# Design review: a minibinder for a DCN1-like protein

The target was a DCN1-like protein from Bilateria.

Target sequence: MVKNLRYCIWIILAILPRLEQELKDSGKFKDFYQFTFNFAKNPGQKGLDLEMAVAYWNLVLTGRFKFLDLWNRFLLEHHKRSIPKDTWNLLLDFGNMIADDMSNYDEEGAWPVLIDDFVEFARPIVTGSKHNVT

Starting binder sequence: SNEAIEKFMKRALWENLLILKHAREADVEEQKMVLLAANKNLEQIQKLKKEMEGDPEVLKKALQLEFKAKMMIRNLEKKLKKLEEKEANQ

Modelled complex:
Amino acid sequence: MVKNLRYCIWIILAILPRLEQELKDSGKFKDFYQFTFNFAKNPGQKGLDLEMAVAYWNLVLTGRFKFLDLWNRFLLEHHKRSIPKDTWNLLLDFGNMIADDMSNYDEEGAWPVLIDDFVEFARPIVTGSKHNVT
Amino acid sequence: SNEAIEKFMKRALWENLLILKHAREADVEEQKMVLLAANKNLEQIQKLKKEMEGDPEVLKKALQLEFKAKMMIRNLEKKLKKLEEKEANQ
């Protein structure tokens, strides 16, 4: 019993750093990112409240999505109140594939309308003005 | 300071997310260790809550974090009980 308790304490002290190491794998991070939506959402609601979505995006996507600040501003300025699960999940895929000037975005692709609207909002900023870039 | 408190709360929430994600795949012994870590996180949140009773905005955020941590622990306890019952029946 005492030996098992000390072994268990040692594993607990190692668990958090090892879990963080595992998130360096893109597949494991994607699973963690999609899981975060379910953790953050209120039970019985289909979507995630905007204020909570922004808070959790800042928690998990800082340093991983180059347009995070611009995305959050877009949402606040466009009066969105709730984020669907599909939009949450696909934002990570969008961030991983999108070019810095957004030139590779396919408006006829299967992206959520909110991401289409974001690209329309953001593309002039990231390509057409020195004042708005980065 | 408010910046230090916000970083502490973000770290606690980050740890809870990692613990809960790991718990999806844990066996009985790993689930016991996940539950111990979750309870340690709750103790830190409750310590912050007591220290910040005089700051309504920080206290409100600490209460929300405490509620989510308590719900996580309750769900982990239910999962552990189910896993222990399954092992006892095998």

All structures and binding outcomes described here were computed, and none was measured experimentally.

## 1. M33Q

The starting design, which served as the first baseline, had no reliably modelled position on the target, so the partners of its M33, in helix 2, were unknown. M33Q left computed binding about level. The mutant, with a polar amide in place of a hydrophobic thioether, could not be placed reliably either and was set aside.

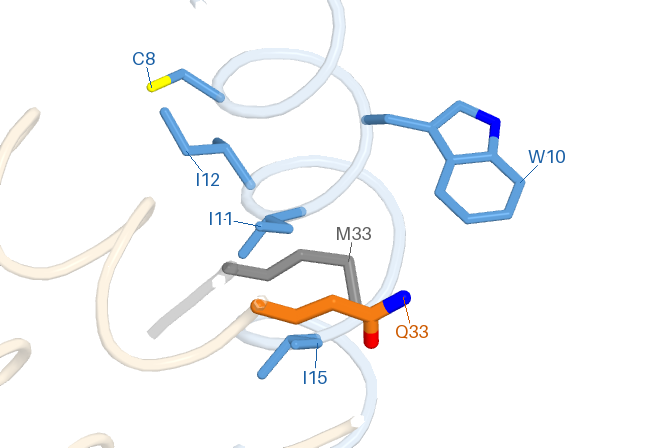
M33Q, with the old side chain in gray, the new one in orange, and target C8, W10, I11, I12 and I15 in blue. In every panel, a dashed line is a polar contact in that particular model; the text counts only contacts that most of the models share.

## 2. H22M

H22M put a flexible, nonpolar side chain in place of a helix 1 histidine whose contacts were undefined. In silico, the mutant performed much like the baseline. Methionine here was evidently not enough to settle the binder on the target, and it was not kept.

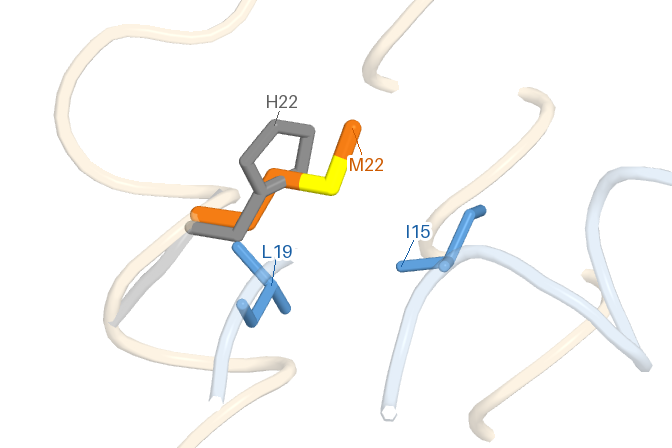
H22M beside target I15 and L19.

## 3. L18N, I19Y and H22I

L18N, I19Y and H22I changed three helix 1 residues, none with assignable partners. The combination underperformed in silico and was dropped. Its placement remained uncertain, so contacts could not explain the decline or single out a replacement.

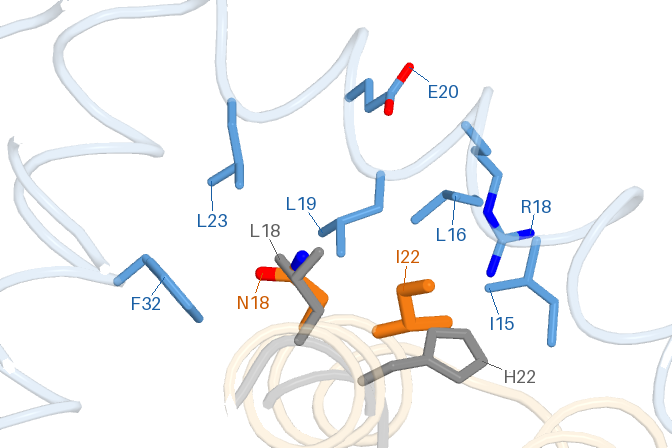
L18N and H22I among target I15, L16, R18, L19, E20, L23 and F32.

## 4. L18E

L18E introduced a negative charge at a helix 1 leucine whose partners were likewise unknown. Computed binding went down, and the starting design remained the baseline. No dependable contacts emerged, though a preference for a nonpolar residue here would fit both this mutant and the one containing L18N.

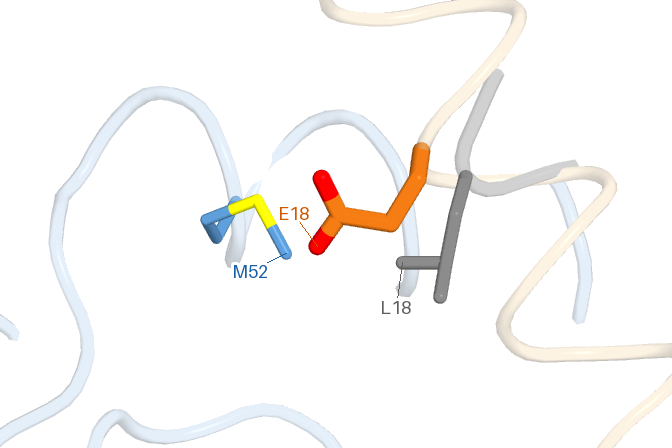
L18E near target M52, with the old binder superimposed on the new pose.

## 5. L13M, K21F and V34I

This mutant combined L13M and K21F in helix 1 with V34I in helix 2, all at positions without defined contacts. The modelled interface improved greatly, and the mutant became the baseline.

The binder now took up a definite position. Its M13 lay against target Y56 and L59, and its F21 against target K28, D31, F32 and F35, while I34 made no consistent contact. A phenyl ring meeting two target phenylalanines was a plausible anchor, but the replacements came together and none could be credited alone.

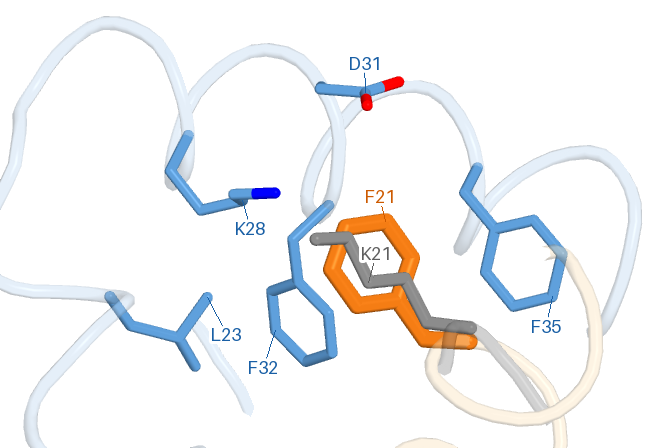
K21F among target L23, K28, D31, F32 and F35.

## 6. W14L

W14L removed a helix 1 tryptophan that hydrogen-bonded to target E20 and rested against E20, L23, F32, L59 and V60. By the score, the mutant was roughly equal to the baseline, which was retained. Leucine reached only target L59. The many contacts of the indole ring apparently contributed less than their extent suggested.

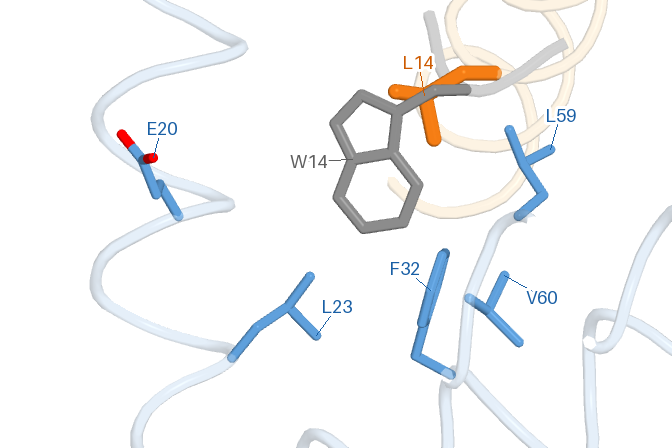
W14L with target E20, L23, F32, L59 and V60.

## 7. I19F

Binder I19, in helix 1, had no lasting contact with the target before the replacement I19F. Computed binding went up sharply, and F19 was carried forward. The ring reached target L16, probably burying hydrophobic surface that isoleucine had left uncovered. Removing a beta-branched residue may also have suited the helix.

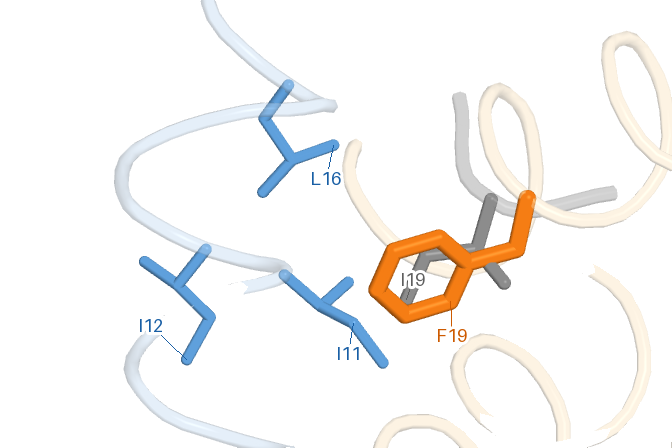
I19F beside target I11, I12 and L16.

## 8. E15F, H22M and E30D

E15F and H22M altered helix 1 residues that touched target L16 and L19, respectively, while E30D shortened a helix 2 glutamate paired with target R18. The set was computed to be unfavorable and was discarded.

Binder F15 only grazed target I12 and L16, M22 met target I15 and L19, and D30 had no stable partner. Binder R11 and W14 also lost their hold on target E20. The missing polar interactions may have outweighed the added nonpolar ones, with aspartate perhaps too short to reach target R18.

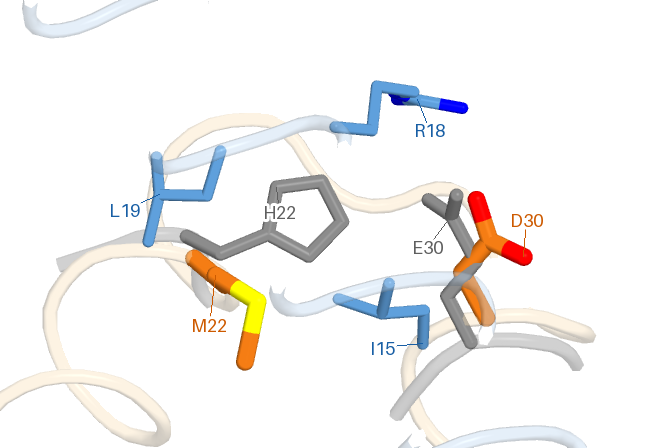
H22M and E30D with target I15, R18 and L19.

## 9. K10R, F21K and L36M

The replacements were K10R and F21K in helix 1 and L36M in helix 2. Binder K10 had brushed target L59, F21 had sat against target K28, D31, F32 and F35, and L36 had touched target Y7. The modelled interface deteriorated severely, and the baseline stood.

Binder R10 and M36 kept their predecessors' partners. K21 formed a salt bridge with target D31 and still met F32 and F35, but not K28, while binder L17 shifted from target F35 to Y56. Loss of the ring was the likeliest cause, in keeping with mutant 5, although it was not tested alone.

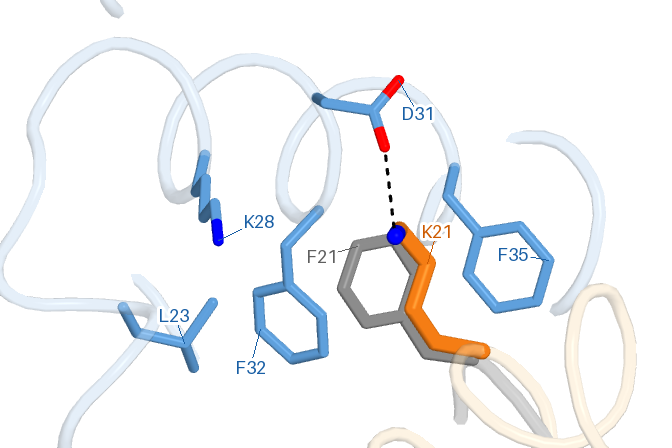
F21K among target L23, K28, D31, F32 and F35.

## 10. A37G and Q64H

A37G changed a helix 2 residue in faint contact with target C8, and Q64H a helix 3 residue that skimmed target E51 and M52. Computed binding hardly moved, and neither was adopted. Binder G37 had no regular contact, whereas H64 settled against target M52. Either both positions were tolerant or small effects cancelled.

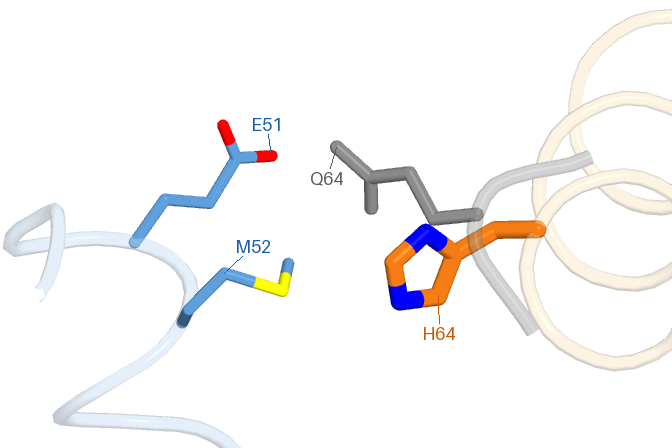
Q64H next to target E51 and M52.

## 11. F19Y and K68Y

F19Y added a hydroxyl to the helix 1 ring lying on target L16. K68Y replaced a helix 3 lysine that leaned on target A40 and hydrogen-bonded to the backbone of F39, A40 and K41. The mutant was inferior by the score and was not retained.

Binder Y19 touched target I12 and L16, while Y68 lay on target M52 without the backbone bonds. A lysine ammonium group can donate to several carbonyls at once, which tyrosine cannot, so that loss was a reasonable explanation. A cost from F19Y could not be excluded.

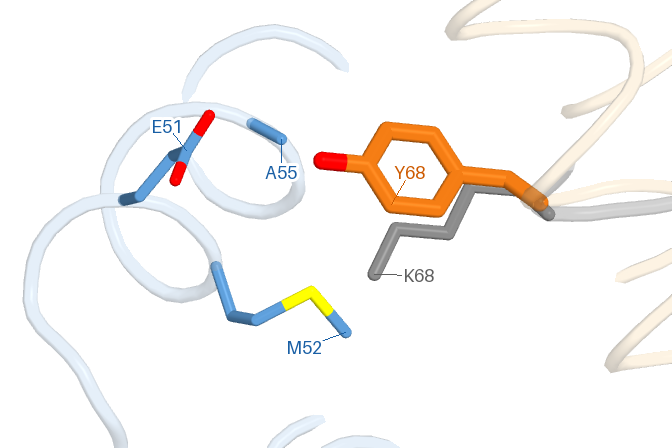
K68Y near target E51, M52 and A55, with the old binder overlaid on the new pose.

## 12. R24Y

R24Y replaced a helix 1 arginine that formed a salt bridge with target D31 and lay along F35. This mutant underperformed the baseline in silico, so arginine stayed. Tyrosine preserved the contact with target F35 but not the charge pair, suggesting that the position benefited from a positive tip on a long side chain.

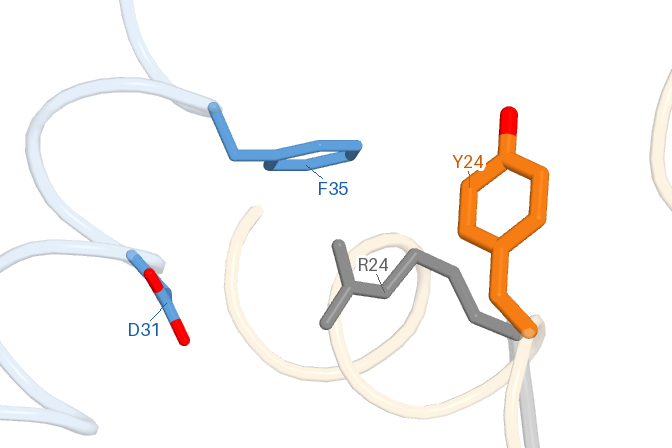
R24Y with target D31 and F35.

## 13. K61Y

K61Y was made at a helix 3 lysine with no persistent target partner. The replacement was computed to be unfavorable and was left out. Tyrosine found no partner either, so interface contacts did not account for the result.

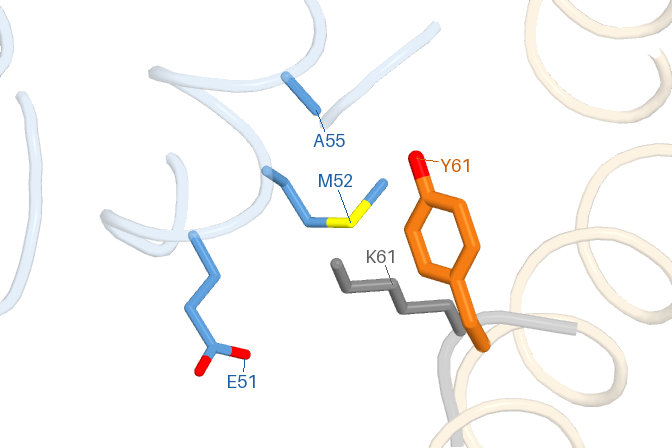
K61Y shown with target E51, M52 and A55.

## 14. R11A

R11A truncated the helix 1 arginine that paired with target E20. The modelled interface neither improved nor deteriorated appreciably, and the baseline was unchanged. Alanine made no sustained contact, implying that this salt bridge was dispensable. Charge pairs often yield little net energy because both partners must give up favorable interactions with water.

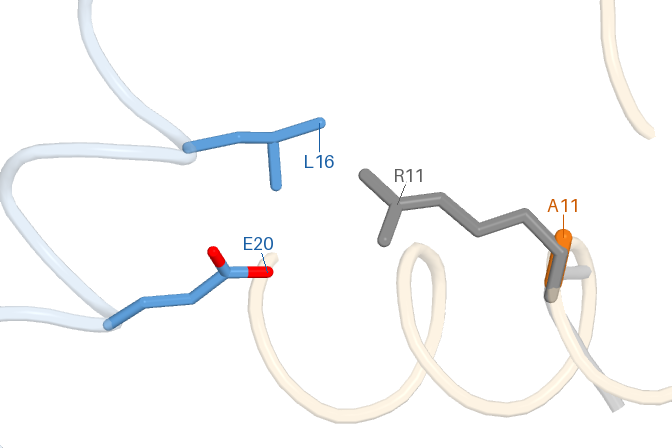
R11A near target L16 and E20.

## 15. K10E and M13Q

In helix 1, K10E reversed the charge of a residue at the fringe of target L59, and M13Q replaced the methionine lying on target Y56 and L59. The pair was computed to be roughly neutral and was not carried forward. Binder E10 stayed peripheral, while Q13 kept both contacts and added a hydrogen bond to target Y56. Glutamine's similar length probably let it stand in for methionine.

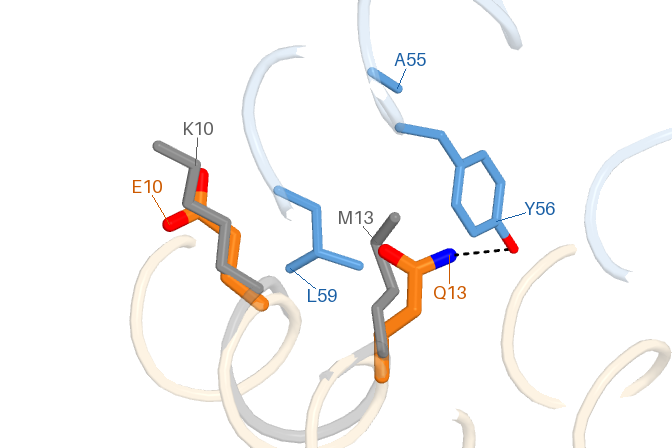
M13Q and K10E with target A55, Y56 and L59.

## 16. L20A and F21Y

L20A trimmed a helix 1 leucine touching target F35 and F39, and F21Y added a hydroxyl to the neighboring ring, which contacted target K28, D31, F32 and F35. The mutant outperformed the baseline in silico and took its place.

Both new residues kept those partners. Binder Y21 also hydrogen-bonded to target D31, and binder K68 gained contact with target M52. The new bond may have helped, as may a closer fit of alanine against the target's rings, but the two effects were not separated.

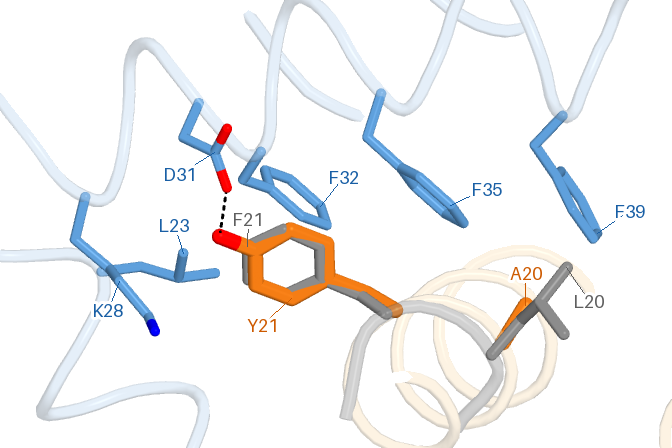
F21Y and L20A among target L23, K28, D31, F32, F35 and F39.

## 17. Y21R

Y21R exchanged the tyrosine that touched target K28, D31, F32 and F35 and hydrogen-bonded to D31. Computed binding held about steady, and tyrosine remained in the baseline. Arginine formed a salt bridge with target D31 and lay against F32 and F35. An aromatic ring was therefore not essential in this background. The flat guanidinium group may have stacked on the target's rings better than lysine could in mutant 9.

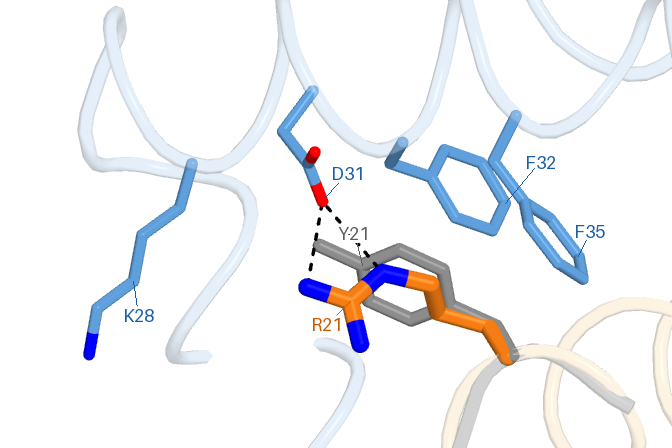
Y21R with target K28, D31, F32 and F35.

## 18. W14Y

W14Y put a smaller aromatic residue in place of the tryptophan, which was hydrogen-bonded to target E20 and in contact with E20, L23, F32 and L59. The score placed the mutant about level with the baseline, and it was not adopted. Tyrosine touched only target L59, and the bridge from binder R11 to target E20 disappeared. Together with W14L and R11A, this suggested a tolerant part of the interface.

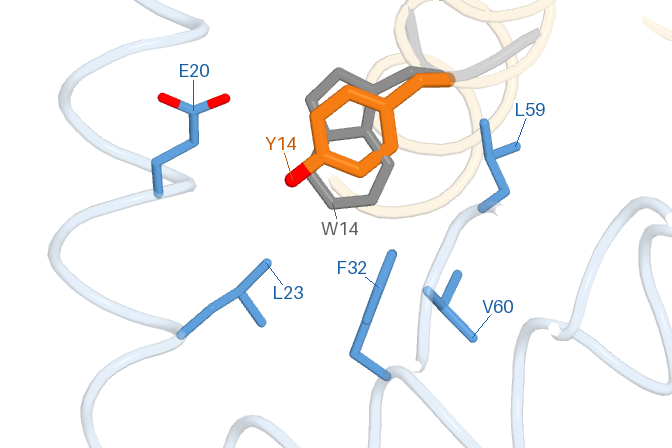
W14Y beside target E20, L23, F32, L59 and V60.

## 19. E15R, L17A and L18F

E15R, L17A and L18F altered the middle of helix 1. Binder E15 had touched target L16, L17 had nestled among target F32, F35, T36 and F39, and L18 had met target L16, E20 and F32. Computed binding went down steeply, and the mutant was rejected.

Binder R15 had no stable contact, A17 reached only target F32 and F39, and F18 spread over target L16, L19, E20 and L23. Binder R11 and W14 also disengaged from target E20. Alanine may have left a gap while the bulkier phenylalanine displaced the helix, though no replacement could be blamed individually.

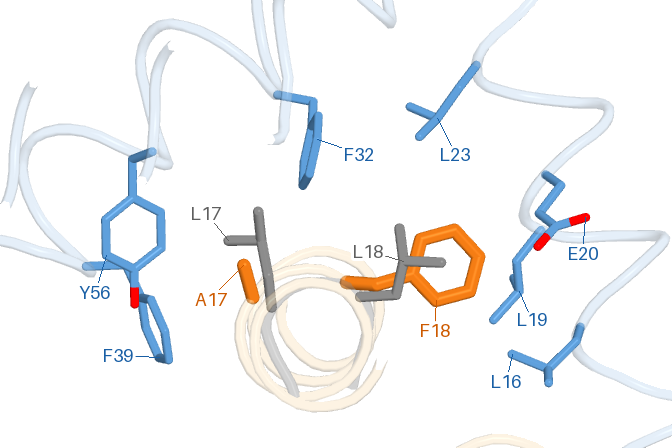
L18F and L17A among target L16, L19, E20, L23, F32, F39 and Y56.

## The best design and what the target wants

Mutant 16 was the best overall and was far superior to the starting design by the score. It carried L13M, I19F, L20A, K21Y and V34I, and its interface was predicted with confidence.

Final binder sequence: SNEAIEKFMKRAMWENLLFAYHAREADVEEQKMILLAANKNLEQIQKLKKEMEGDPEVLKKALQLEFKAKMMIRNLEKKLKKLEEKEANQ

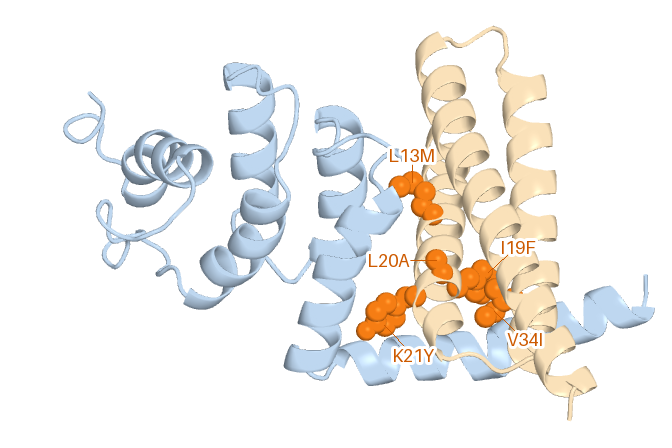
The final complex, with the target in pale blue, the binder in pale orange and the side chains that differ from the start as orange spheres.

The predictions favored a largely hydrophobic stretch of binder helix 1 laid across target L16, F32, F35 and F39. Phenylalanine at binder position 19 had the clearest support, since it gave a large gain by itself. Leucine was the best-supported choice at binder positions 17 and 18, although only L18E was tested in isolation. Alanine sufficed at position 20. Position 21 appeared to suit a flat side chain covering target F32 and F35, with tyrosine and arginine also offering a polar bond to target D31.

Around this core, the predictions favored keeping binder R24 paired with target D31. Less direct evidence, from combined replacements, supported binder E30 opposite target R18 and binder K68 against the target backbone from F39 to K41. Binder positions 10, 11, 13 and 14 accommodated some replacements with little change in computed binding.

The changes to avoid in the binder, according to the predictions, were glutamate at position 18 and tyrosine at 24 or 61, the last for no evident reason. Lysine at 21, alanine at 17, aspartate at 30, tyrosine at 68 and replacements of E15 also warranted caution, although they were introduced only alongside other changes.